# Refining a minibinder against a GNAT acetyltransferase

The target is a bacterial GNAT family N-acetyltransferase.

Target sequence: MILNGGINVVKRSIEMCLFEEEDIKTVQEWFNDHEIQNRLEGMLPLMEWFNNIKENTQYFVWLTLECNQPVGIVMVEIEDDCTGSIALAVKPSLRNKGYGRLIIEKTMLLPDMQSIKRWYAGIEEDNVACLKCFESVGFALQHTQPDKHGFYLLIR

Starting binder: MLINEEAKEYLKKKYGFTDEEFEELDNADKEELHRLKMYFFKKYGVFRLRKGDINDGDEEYVLIELYFPDGKEVIVRLR

Every structure and outcome here is a computational prediction, and none has been measured.

## Design 1

Q: On binder helix 2, Glu24 forms a salt bridge with target Lys148; on helix 3, Glu31 hydrogen-bonds to target Tyr120 and Gln142. What do E24R and E31D do?

A: The modelled interface holds level, so the starting binder remains the current lead. Arg24 pairs with target Asp147 instead and Asp31 keeps the Tyr120 bond, suggesting an even trade.

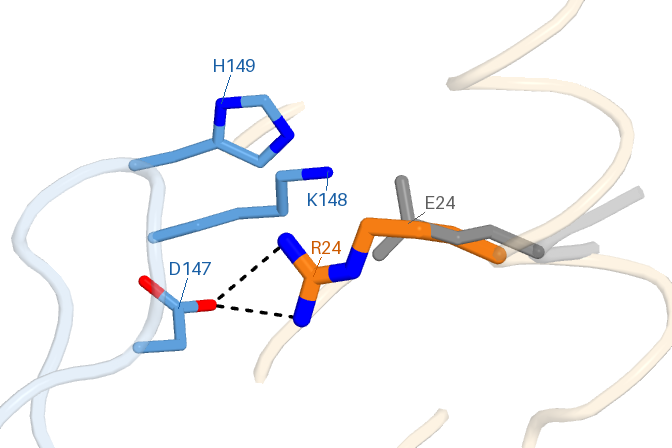
E24R beside target Asp147, Lys148 and His149, with the old side chain gray, the new one orange and target residues blue. Here and below, any dashes link polar atoms that lie close in one sampled model; the description keeps to bonds found in a majority of the models.

## Design 2

Q: The binder's Phe47 (strand 1) and Pro69 (a loop) both touch target Trp49 and Asn52. How do F47Y and P69S fare?

A: The modelled interface improves, and both substitutions carry forward. Tyr47 also reaches target Tyr59, while Ser69 adds hydrogen bonds to the target backbone at Gly42 and Trp49. Serine offers a hydroxyl and a backbone NH that proline lacks, which may help, though neither substitution is tested alone.

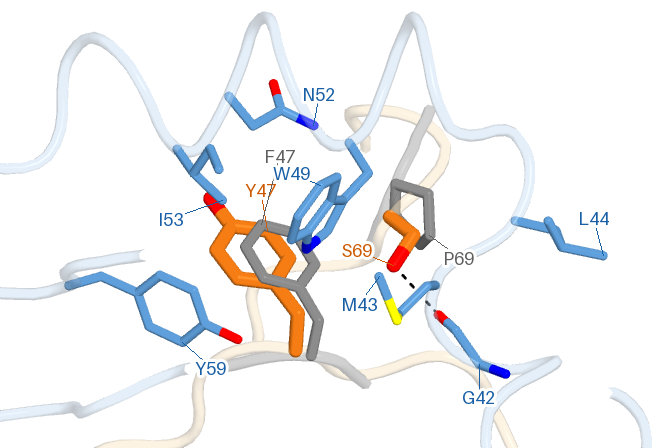
P69S and F47Y with target Gly42, Trp49, Asn52 and Tyr59.

## Design 3

Q: Binder Lys37 (helix 3) forms salt bridges with target Glu77 and Glu79, which binder Leu49 (strand 1) only grazes. What follows from K37L and L49Y?

A: This design scores far below the current lead. Leu37 cannot pair with the acids, and Tyr49 finds no lasting contact. Lost charge pairing is the likely cause.

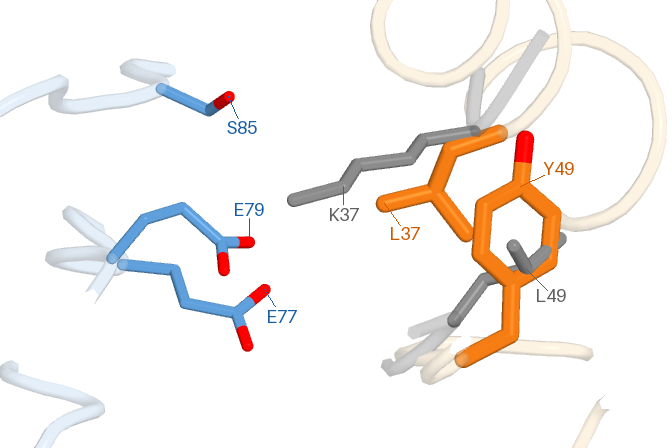
K37L and L49Y near target Glu77, Glu79 and Ser85.

## Design 4

Q: Binder Glu32 (helix 3) sits near the like-charged target Asp147, and binder Arg50 (strand 1) pairs with target Asp80. What about E32R and R50Y?

A: The modelled interface deteriorates. Arg32 has no stable partner, Tyr50 merely brushes target Glu79, and binder Glu31 loses its hydrogen bonds. The lost polar contacts probably outweigh any relief from repulsion.

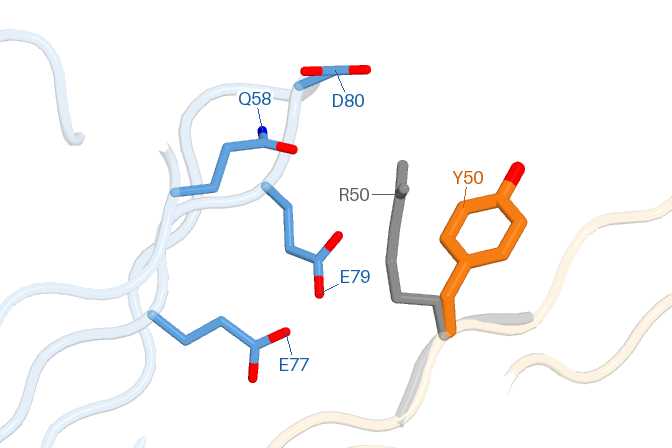
R50Y near target Glu79 and Asp80.

## Design 5

Q: In the binder's loops, Gly45 skims target Gly42, while Ser69 bonds to that residue's backbone. How do G45S and S69Y compare?

A: They score far below the current lead. Ser45 rests against target Gly42, but Tyr69 keeps only a backbone bond to target Asn52, and binder Tyr47 loses target Trp49 and Tyr59. The new ring may be too bulky here.

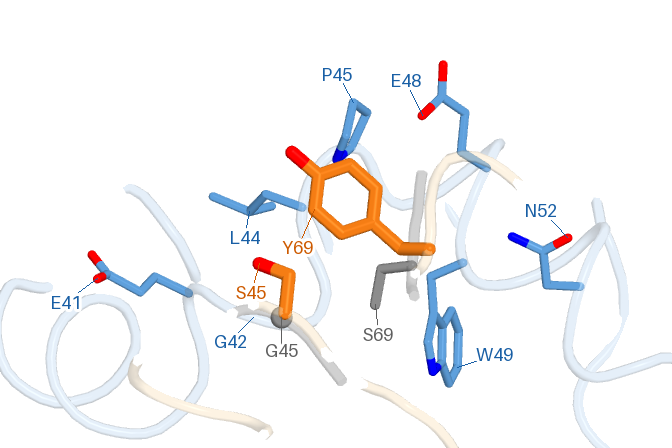
S69Y and G45S with target Gly42, Trp49 and Asn52.

## Design 6

Q: Binder His34 (helix 3) hydrogen-bonds to target Thr83 and Ser85; binder Arg48 (strand 1) engages target Asn56, Gln58 and Glu77. What do H34E and R48S bring?

A: The design scores above the current lead and replaces it. Glu34 keeps the Ser85 bond despite lying near target Glu79, and Ser48 bonds to Glu77. Binder Lys30 gains target Glu79 and Thr83, so the benefit may be indirect.

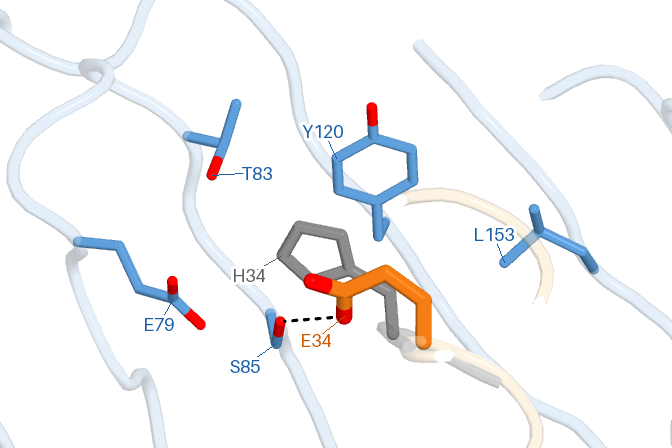
H34E among target Glu79, Thr83, Ser85 and Tyr120.

## Design 7

Q: Binder Arg35 (helix 3) lies against target His143, Asp147 and Phe151 through Leu153; binder Tyr47 covers target Trp49, Asn52, Ile53 and Tyr59. Do R35L and Y47V matter?

A: The outcome is essentially unchanged, and neither is kept. Leu35 retains Asp147, Phe151 and Leu153, and Val47 only Trp49. That reduced packing, alongside new backbone bonds nearby, apparently suffices.

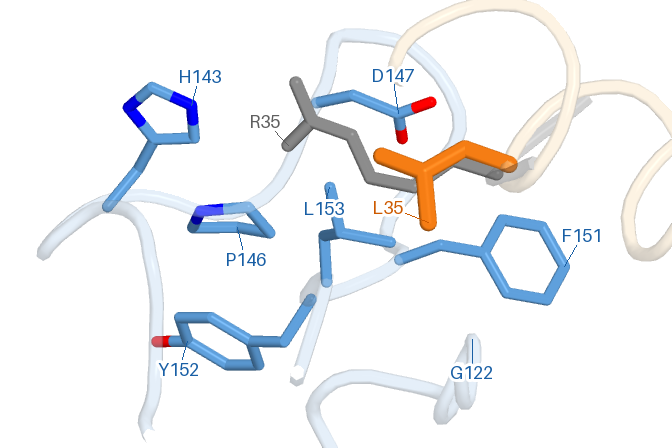
R35L against target Asp147, Phe151 and Leu153.

## Design 8

Q: On binder helix 3, Glu34 bonds to target Ser85 and Phe41 rests on target Leu40, Gly42 and Met43. What happens with E34H and F41E?

A: The modelled interface deteriorates sharply. His34 regains target Thr83 as binder Lys30 loses it, and Glu41 scarcely reaches the target. Placing a charge on a nonpolar patch is the likelier problem.

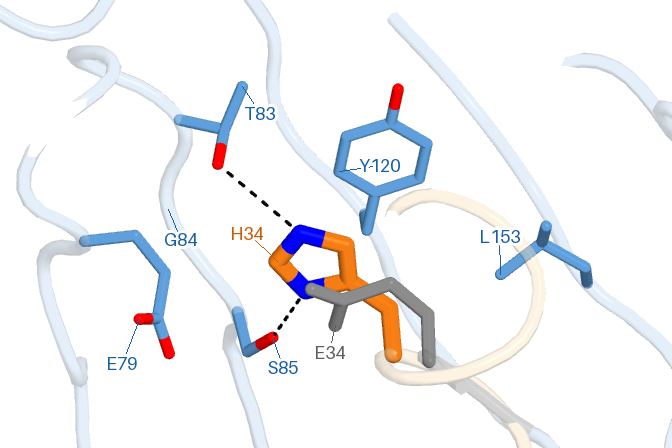
E34H beside target Thr83, Ser85 and Tyr120.

## Design 9

Q: Binder Glu31 now touches target Leu153 and Ile155, and binder Glu34 contacts target Ser85 and Tyr120. Where does E31I with E34H land?

A: About level with the current lead, which stays. Both new side chains lean on Tyr120, and His34 bonds to target Thr83 and Ser85. Histidine seems acceptable, which points to F41E in design 8 and cautions against crediting H34E alone in design 6.

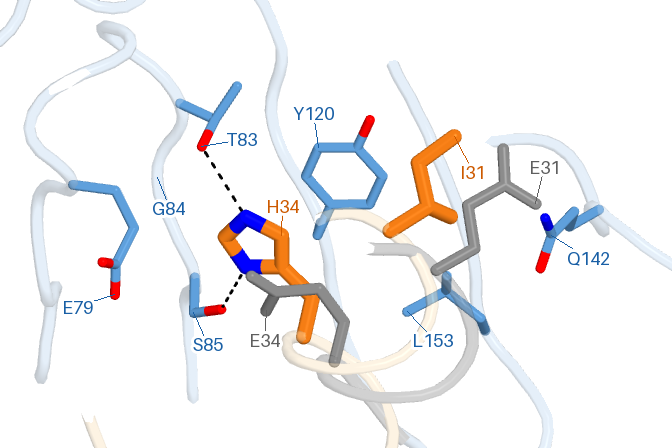
E34H and E31I around target Thr83, Ser85 and Tyr120.

## Design 10

Q: Binder Lys37 pairs with target Glu79, and binder Ser69 contacts target Gly42, Met43 and Trp49. What comes of K37A and S69Y?

A: The pair scores far below the current lead. Ala37 loses contact; Tyr69 packs against serine's partners without its hydrogen bonds to them, and binder Tyr47 again leaves Trp49. Either substitution could be responsible.

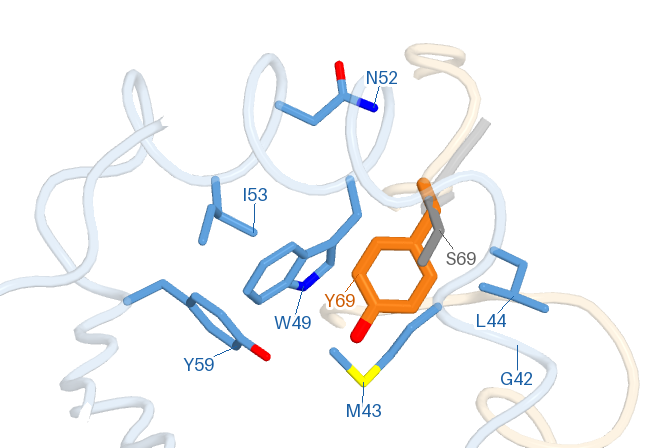
S69Y with target Gly42, Met43 and Trp49.

## Design 11

Q: Binder Phe41 covers target Leu40, Gly42 and Met43, while binder Phe68 (strand 2) grazes target Asn52. How do F41Y and F68A fare?

A: The modelled interface deteriorates greatly. Ala68 makes a backbone bond to Asn52, but Tyr41 loses Gly42, and binder Ser69 loses Met43 and its bond to target Trp49. The added hydroxyl may fit poorly, or Phe68 may support the neighbouring loop.

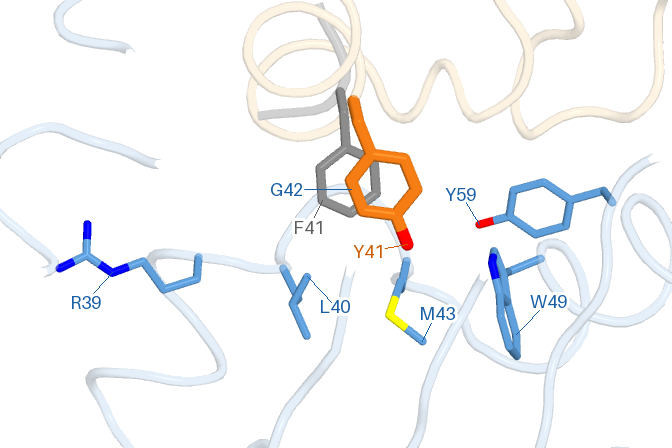
F41Y beside target Leu40, Gly42 and Met43.

## Design 12

Q: On binder helix 3, Arg35 lies across the patch around target Phe151, and Tyr39 meets target His149 and Phe151. What do R35I and Y39W change?

A: Little, and the current lead stands. Ile35 touches target Asp147, Phe151 and Leu153, while Trp39 keeps tyrosine's partners. Preserved packing plausibly explains the tie.

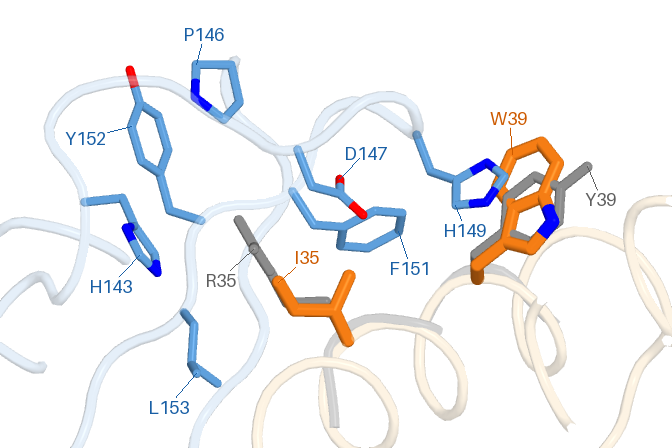
R35I and Y39W with target His149, Phe151 and Leu153.

## Design 13

Q: With binder Tyr39 against target His149 and Phe151, and binder Gly45 just reaching target Gly42, what follows from Y39I and G45Y?

A: The design scores far below the current lead. Ile39 keeps both partners and Tyr45 bonds to target Glu41, but binder Glu24 and Arg35 lose packing. Position 39 may need a ring, or the loop may need glycine's flexibility.

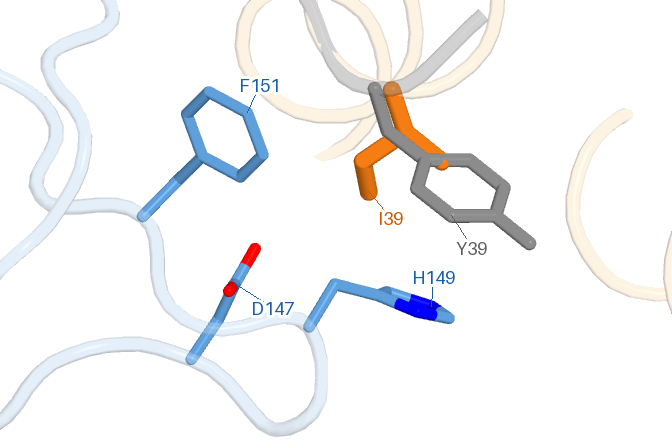
Y39I near target His149 and Phe151.

## Design 14

Q: Binder Lys51 (strand 1) has no regular target partner, and binder Asp70 (a loop) brushes target Pro45 and Glu48. What about K51R and D70A?

A: The modelled interface improves, making this the current lead. Arg51 stays out of contact, Ala70 settles against Glu48, and binder Lys37 and Tyr47 gain polar contacts. Removing an acid beside Glu48 may relieve repulsion, though its effect is not isolated.

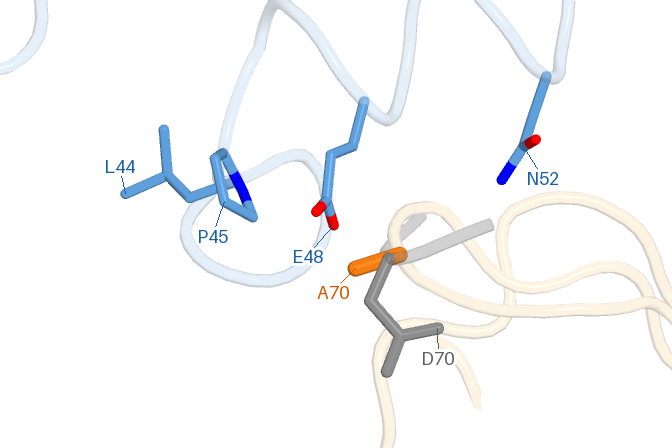
D70A near target Pro45 and Glu48.

## Design 15

Q: Binder Glu34 bonds to target Ser85, and binder Phe41 sits on target Leu40, Gly42 and Met43. How do E34P and F41Y compare?

A: They score below the current lead. Tyr41 adds hydrogen bonds to the target backbone, but Pro34 drops Ser85 and binder Lys30 loses target Glu79 and Thr83. Proline may strain the helix, and the hydroxyl's bonds may not repay the cost of burying it.

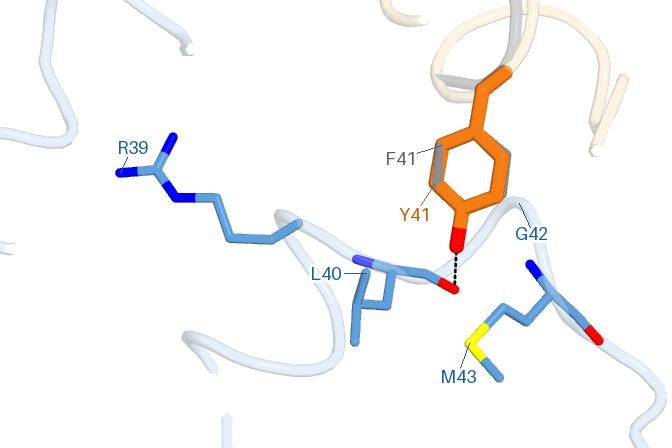
F41Y with target Leu40, Gly42 and Met43.

## Design 16

Q: Binder Arg35 packs around target Phe151, and binder Arg50 now contacts target Gln58 and Glu79. What do R35Y and R50K do?

A: The modelled interface holds steady, and neither is kept. Tyr35 preserves most of the packing, and Lys50 forms salt bridges with target Glu77 and Glu79. Contacts lost by binder Lys30 and Glu31 may offset that gain.

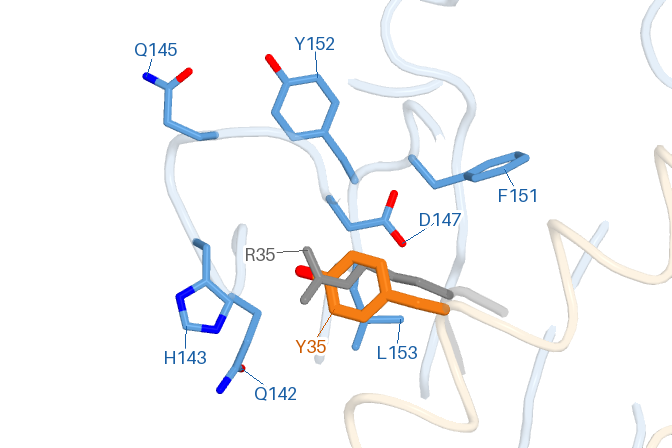
R35Y against target Asp147, Phe151, Tyr152 and Leu153.

## What the predictions favor

Design 14 is the best overall, scoring far above the start with a confidently predicted interface. It carries H34E, F47Y, R48S, K51R, P69S and D70A.

Final binder: MLINEEAKEYLKKKYGFTDEEFEELDNADKEELERLKMYFFKKYGVYSLRRGDINDGDEEYVLIELYFSAGKEVIVRLR

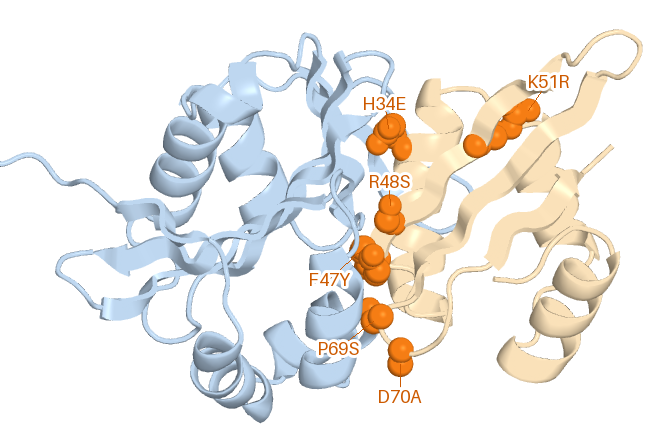
The final complex, with the target pale blue, the binder pale orange and side chains that differ from the start as orange spheres.

Because substitutions come in pairs, preferences at single positions are inferences. On binder helix 3, the predictions favor Lys37 facing target Glu77 and Glu79, Phe41 on target Leu40 and Met43, and an aromatic residue at 39 against target His149 and Phe151. Binder Lys30, Met38 and Lys42 also carry contacts but are never varied. Position 35 accepts several sizeable side chains, and 34 takes glutamate or histidine.

Beyond the helix, they favor a residue at binder position 47 that packs against target Trp49, a small hydrogen-bonding serine at 69, alanine at 70 beside target Glu48, and a positive charge at 50. They disfavor designs with a nonpolar residue at 37, glutamate or tyrosine at 41, tyrosine at 50 or 69, proline at 34, or a replacement for Gly45.